# Nanobody design against a Bacillaceae class I SAM-dependent methyltransferase

The starting design was a 117-residue nanobody (VHH), modelled against a class I SAM-dependent methyltransferase from Bacillaceae with all three CDR loops and part of its framework touching the target.

Target sequence: MGALQPGMDIHGSRSFGKDAKDCAEKAVQLDRQNRVNLIHGTIEDLPQLDFKFDAASCILVLHFVYELEAKLNLLRTVKANLKPGAPFVVVSAYGDRDGMELQDRLSIWKSFWLDAGHPQTNVDEMVNSRMMSLSFLPEAEIEQLLTEAVFRKVTRFFSTVLMAGWICHAE

Starting nanobody: QVQLQESGGGLVQAGGSLRLSCAASGSTISGYAMGWYRQAPGKQRELVAVIYDGYTNYADSVKGRFTISRDNAKNTVYLQMDSLRPEDTAVYYCNAFRDFDTADNYWGQGTQVTVSS

The predicted pose of the binder on its target:
């Protein structure tokens, strides 16, 4: 039974993961033979290639790339390795760290785990560590990065409490 | 369940170096986000470094001096600490989490680092 695995993937075949992957799978039309999995490395580790790929995903990676320029460079590198029109799926944490919208979502997330019986201190530590370890950008800024990297038809197609998923296409 | 055990702490003179290790058991760390946090007496726990796959990030206060790395074959995460300063004195904790919509959040028991001036 597969569980959603965070990571970078670029391939000429199928999409990924159980929960977020199941949603992304409908948005990405892939053949299983031509897959390159980058989970054990970064996109910058991909060698110079004389061909381009049919699809890519960046699942739960972008929020570990803290600097804005580094996020953009990652997205541009993905774009450069895709065929024109190829689908690209991004799943990332999102929100304005100083904004009420993220704080409201965090409160809902905490309440869910408290209601499930987790101790207050454990839930507080979990929230704090996520807030310290993840780079949050508002939805509009993530969509702007994708557009700036020359992806088009940027569509948010799902969200969880802390994460959202976008599909877009290489121009 | 993941159990985390830190080691490599100790007393070191300012300007010196230490290497911390975090050995994991119970599950592979492949696919986990791994981090180092620290807590000085009377202060809140703060992030030092995080590694996910090949992506690394550091607190501004340690950037350029500390390096986080992982060895999946040894199921271990490291923190190389160079150019140590007295303000780096703290208990250092290893952390692991995997699923961002789960309550999974694992901590080691910590290792003391003391930097004398």

Residues are numbered sequentially along each chain, not by an antibody scheme. CDR2 lay against target F64, V65 and Y66, CDR3 reached from target L60 across to M126 and R130, and framework residues Y37 and L47 rested on target M132.

All structures and outcomes here were computed, not measured. Each round changed the nanobody's best version so far, called the baseline.

## Round 1: Y52F

Binder Y52, in CDR2, packed against target F64. Y52F seemed to leave predicted affinity about intact, and the baseline stayed. Phenylalanine kept the contact, suggesting that the hydroxyl contributed little.

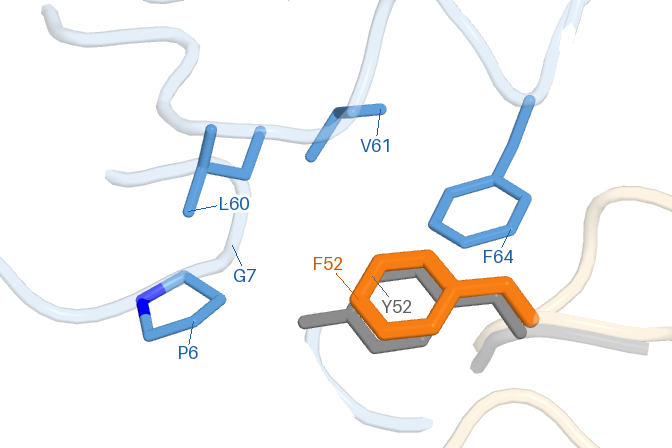
Y52F near target P6, V61 and F64, with the old side chain gray, the new one orange and target residues blue. Only one of the repeated predictions is pictured each time, with dashes for its possible hydrogen bonds; the text follows the consensus of the predictions, so the two can differ.

## Round 2: Y52K/N57W

Beside binder Y52, N57 hydrogen-bonded to the target's F64 backbone and touched Y66. As a result of Y52K/N57W, predicted affinity decreased sharply. K52 still reached F64 and W57 still reached Y66, but the hydrogen bond disappeared. Losing it, or placing a charge against a nonpolar patch, may have been costly.

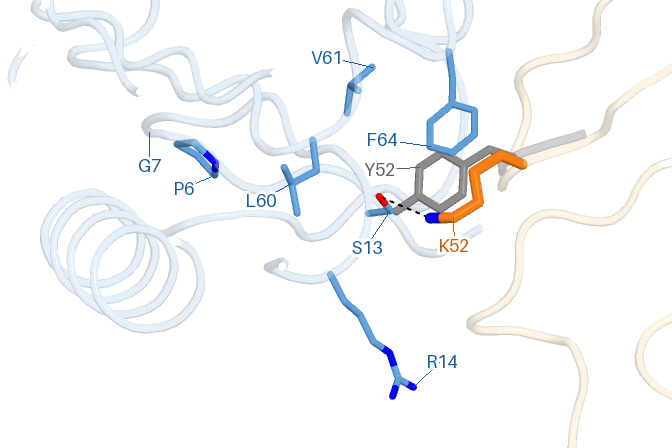
Y52K near target P6, V61 and F64.

## Round 3: Y52V/D101W

Binder Y52 lay on target F64, while D101 in CDR3 hydrogen-bonded to target T160. Per the model, binding after Y52V/D101W moved far below the baseline. V52 touched target P6 and F64, and W101 packed on L4, T160 and M163. The added contacts apparently could not make up for the lost ring, the lost hydrogen bond, or both.

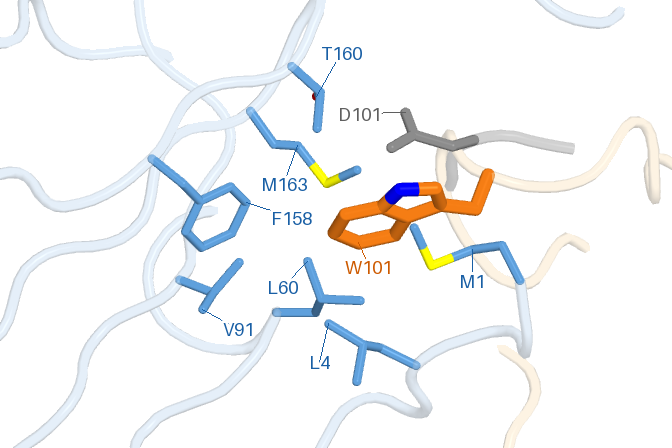
D101W near target L4, T160 and M163.

## Round 4: Y55S/D101V

Binder Y55, in CDR2, covered target T42, V61, V65 and L74 and bonded to the I43 backbone, while D101 held T160. With Y55S/D101V, the complex was expected to be less stable. S55 bonded to the target's F64 backbone as binder N57 let go of it, and V101 touched only target G17. Serine was probably too small to cover the patch, though the lost T160 bond may also have mattered.

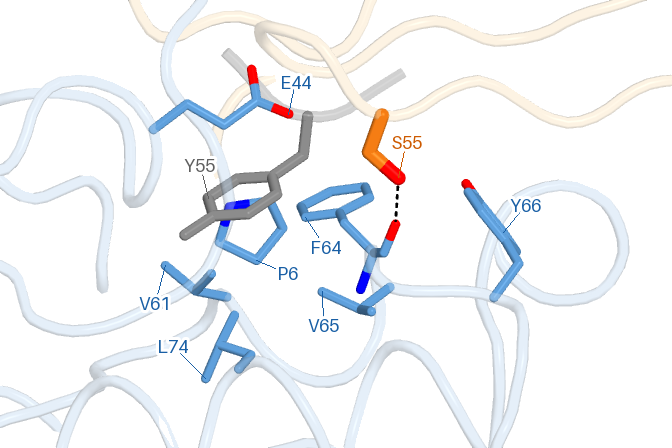
Y55S near target V61, F64, V65 and L74.

## Round 5: G31N/F100L

Binder G31, in CDR1, had no steady contact, whereas F100 in CDR3 packed among target L60, H63, F64, L134 and M163. G31N/F100L seemed to enhance predicted affinity, and became the baseline. N31 made no steady contact either, and L100 retained only L134 and M163, so the contacts did not explain the gain.

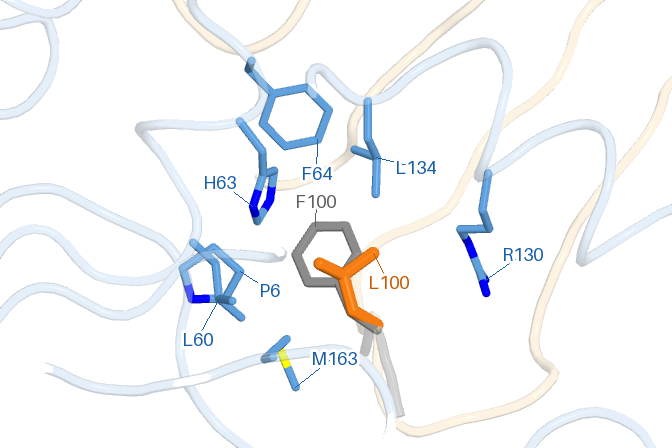
F100L near target L60, F64, L134 and M163.

## Round 6: Y52F/F97I/D104T

Binder Y52 and F97 both packed on target F64. F97 also touched target R130, to which the backbone of binder D104 bonded. As a result of Y52F/F97I/D104T, computed affinity decreased. F52 added target P6 and V61, and T104 kept the backbone bond, but I97 no longer reached F64. Since Y52F alone had been tolerated, the two CDR3 changes were likelier causes.

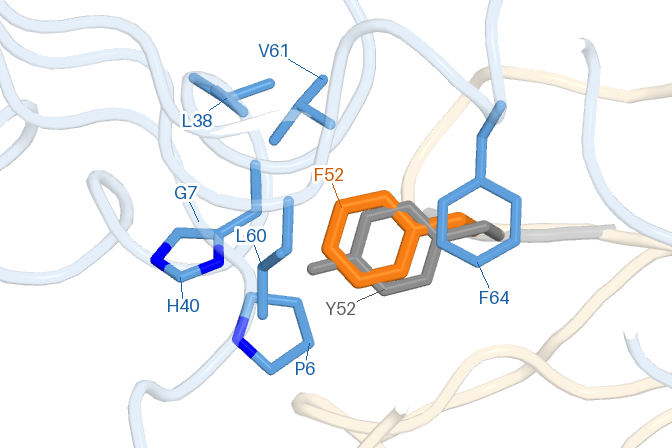
Y52F near target P6, V61 and F64.

## Round 7: F97T/L100N

Binder F97 lay on target F64 and R130, and L100 on L134 and M163. Modelled binding after F97T/L100N moved steeply downward. The nanobody shifted, with T97 hydrogen-bonding to R130 and N100 only grazing target L4. Small polar side chains probably suited this largely hydrophobic surface poorly.

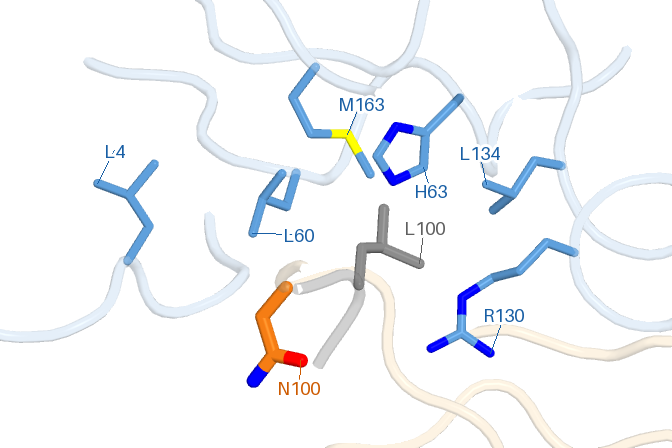
L100N near target L4, L134 and M163.

## Round 8: A33Q

Binder A33, in CDR1, touched target F64. Once the binder acquired A33Q, the complex was predicted to be more stable, and this became the baseline. Q33 kept F64 and hydrogen-bonded to both the backbone and side chain of target S133. Its length and amide probably supplied polar pairing that alanine could not, outweighing hydrogen bonds lost at binder N57 and D99.

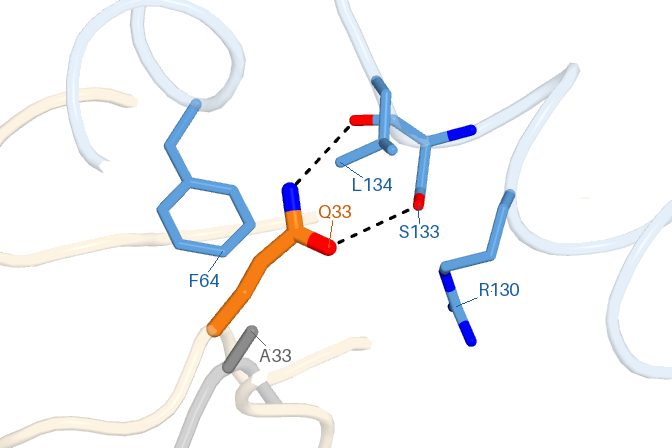
A33Q near target F64 and S133.

## Round 9: Y55F/F97Y/L100D

In this baseline, binder Y55 touched target V65, A70 and L74, F97 touched F64 and R130, and L100 sat among W109, R130, L162 and M163. Y55F/F97Y/L100D seemed to diminish predicted affinity. The pose shifted: Y97 preserved its contacts, F55 kept only V65, and D100 had no steady partner. The cost of burying a carboxylate in a hydrophobic pocket was a plausible cause.

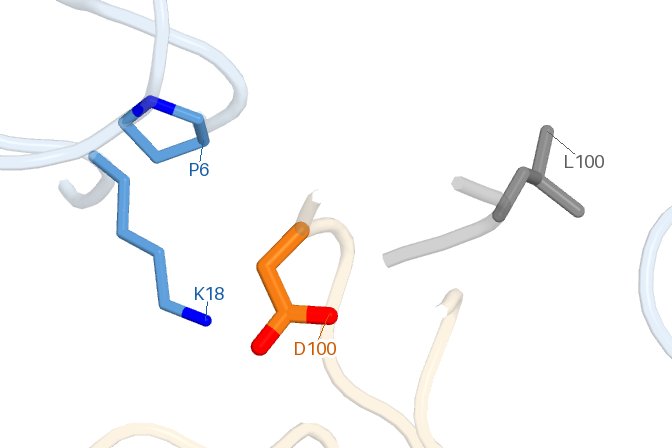
L100D with target P6 and K18, the two models superimposed.

## Round 10: N105T

Binder N105, in CDR3, hydrogen-bonded to target E125 and R130. With N105T, predicted affinity roughly held, and the baseline stayed. T105 kept only the R130 bond, suggesting that the E125 bond was dispensable or offset by new contacts elsewhere.

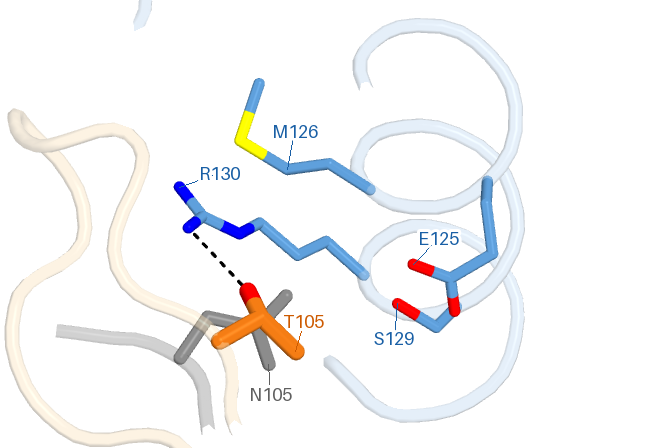
N105T near target E125 and R130.

## Round 11: N105Q

N105Q lengthened the same binder residue, the partner of target E125 and R130. Per the model, binding moved neither clearly up nor down, so N105 remained. Q105 bonded to target S129 instead. This helix face apparently offered interchangeable polar partners.

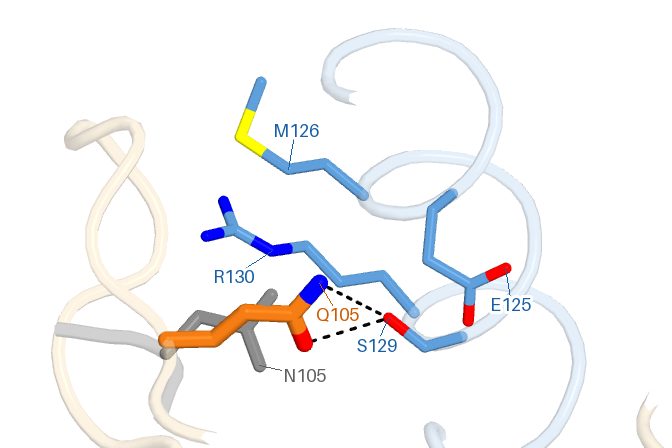
N105Q near target E125, S129 and R130.

## Round 12: Y52L/D53T/F97I

Binder Y52 packed on target V61 and F64, D53 on T42, and F97 on F64 and R130. With Y52L/D53T/F97I, the complex was expected to be much less stable. In a shifted pose, L52 touched target P6 and F64, T53 touched I39, and I97 kept only R130. Removing two rings from around F64 may have loosened the fit.

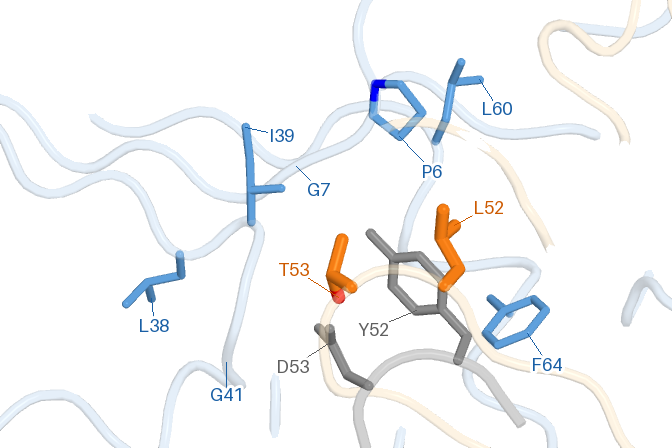
Y52L and D53T near target P6, I39 and F64.

## Round 13: N57Q/N95K/L100N

Binder N57 touched target Y66, N95 in CDR3 hydrogen-bonded to R130, and L100 occupied the pocket by W109 and M163. N57Q/N95K/L100N seemed to diminish predicted affinity severely. The model could not place the nanobody reliably, leaving no contacts to interpret. Repulsion between binder K95 and target R130, or a polar group in the pocket, could have contributed.

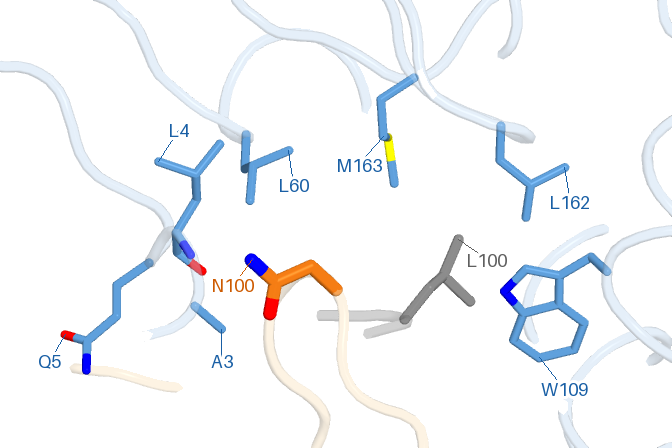
L100N near target W109, L162 and M163, the two models superimposed.

## Round 14: Y52L

Binder Y52 rested on target V61 and F64. As a result of Y52L alone, predicted affinity decreased. L52 kept F64 but traded V61 for target R14, and binder Y55 lost target A70. Given that phenylalanine had been tolerated, the site seemed to need a ring as well as hydrophobicity.

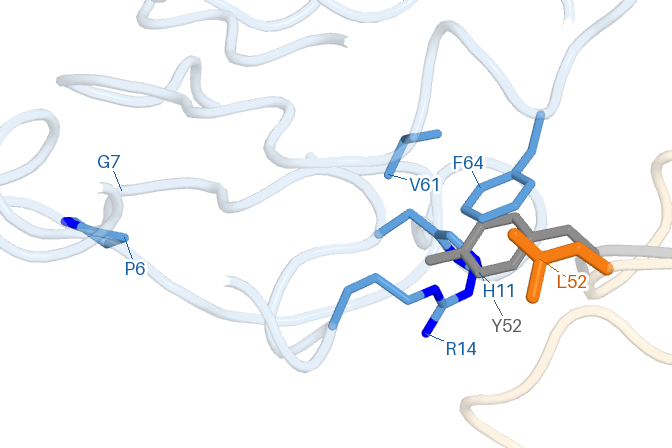
Y52L near target R14, V61 and F64.

## Round 15: V50Q/D101Y/N105Y

Binder V50, in CDR2, grazed target S133, D101 now only brushed W113, and N105 bonded to E125 and R130. Computed binding after V50Q/D101Y/N105Y moved far downward. Q50 bonded to the S133 backbone, Y101 packed on target M163, and Y105 on E125 and M126. Binder N105's hydrogen bonds were gone, and W107 lost target E125, so the added bulk may have disturbed this polar edge.

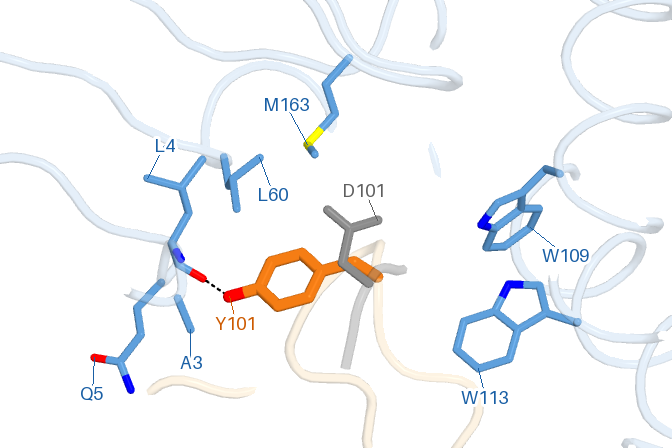
D101Y near target W113 and M163.

## Round 16: D99N/L100F/A103F

In CDR3, binder D99 lightly touched target L4, P6 and L60, L100 packed on W109, R130, L162 and M163, and A103 touched W113. With D99N/L100F/A103F, the complex was predicted to be more stable, making this the baseline.

N99 bonded to the target's L4 backbone. F100 added target M126, L134 and a backbone hydrogen bond to W109, while F103 nestled among W109, W113, H118, N122, V123 and M126. Binder N31 also gained a bond to target Q5. The rings probably filled the hydrophobic groove more fully, although no single change could be credited.

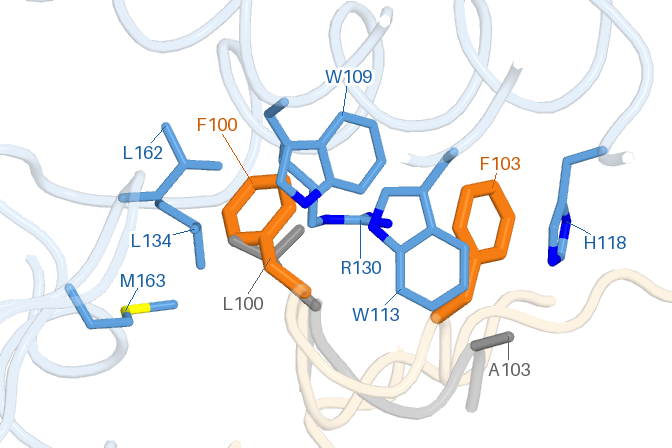
L100F and A103F near target W109, W113, H118 and M163.

## Round 17: Y52N

Binder Y52 now packed on target P6, V61 and F64. Y52N seemed to diminish predicted affinity greatly. N52 touched target F64 and Y66, the pose shifted, and binder N31 and Q33 lost bonds to target Q5 and the S133 backbone. A new salt bridge from binder R45 to target E125 did not compensate. The ring had probably helped position the whole nanobody.

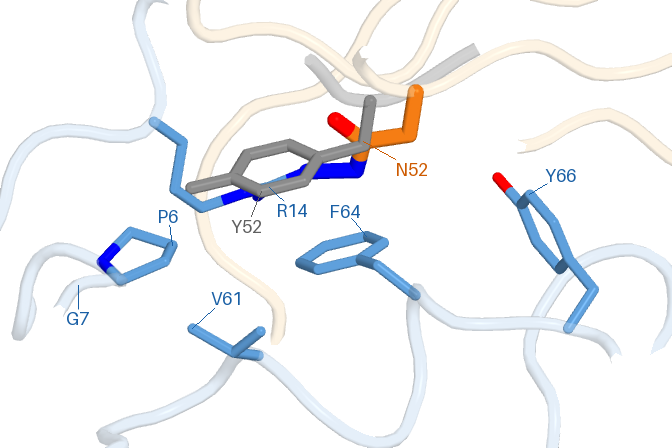
Y52N near target P6, V61, F64 and Y66.

## Round 18: S30A/Y55H

Binder S30, in CDR1, skimmed target I39 and H40, and Y55 packed on V65 and L74. After S30A/Y55H, predicted affinity roughly held, and the baseline stayed. A30 still brushed I39, while H55 kept only V65. A smaller ring apparently sufficed here.

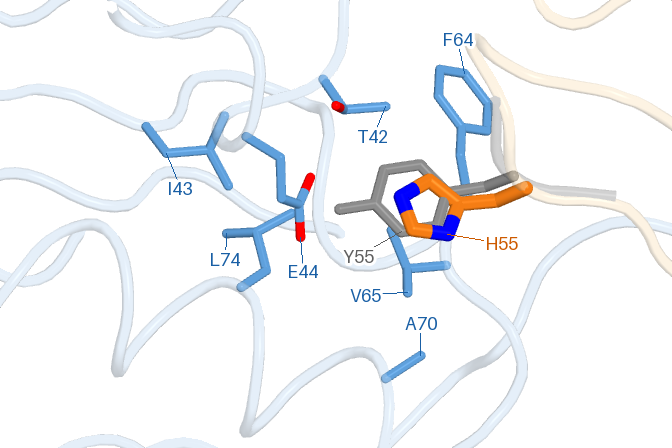
Y55H near target V65 and L74.

## The resulting design

The best design came from round 16, with far better predicted binding than the start and a confidently modelled interface. It carried G31N, A33Q, D99N and A103F, and position 100 had returned to phenylalanine.

Final nanobody: QVQLQESGGGLVQAGGSLRLSCAASGSTISNYQMGWYRQAPGKQRELVAVIYDGYTNYADSVKGRFTISRDNAKNTVYLQMDSLRPEDTAVYYCNAFRNFDTFDNYWGQGTQVTVSS

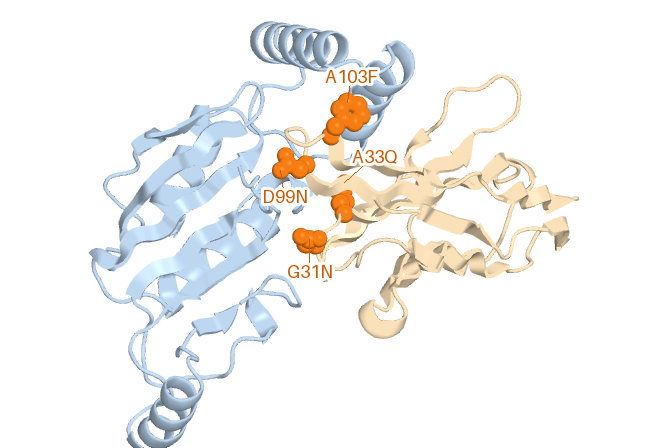
The final complex, with the target pale blue, the binder pale orange and side chains that differ from the start as orange spheres.

## What this target wants

The predictions favored aromatic rings around target F64. Binder position 52 gave the clearest evidence, accepting tyrosine or phenylalanine but faring worse with leucine or asparagine. F97 was also worth keeping, though it was only changed alongside other residues. The groove lined by target W109, W113, M126 and M163 favored leucine or phenylalanine at binder 100, and the best design paired F100 with F103.

Around this core, the models favored neutral hydrogen-bonding side chains, especially binder Q33 against target S133. The best design also paired binder N31, N95 and N99 with target Q5, R130 and the L4 backbone. Binder 105 accepted asparagine, threonine or glutamine, and 55 accepted tyrosine or histidine.

The predictions argued against non-aromatic residues at binder 52 and, on the evidence of combined changes only, against small or aliphatic residues at 97, polar or charged residues at 100, and large rings at 101.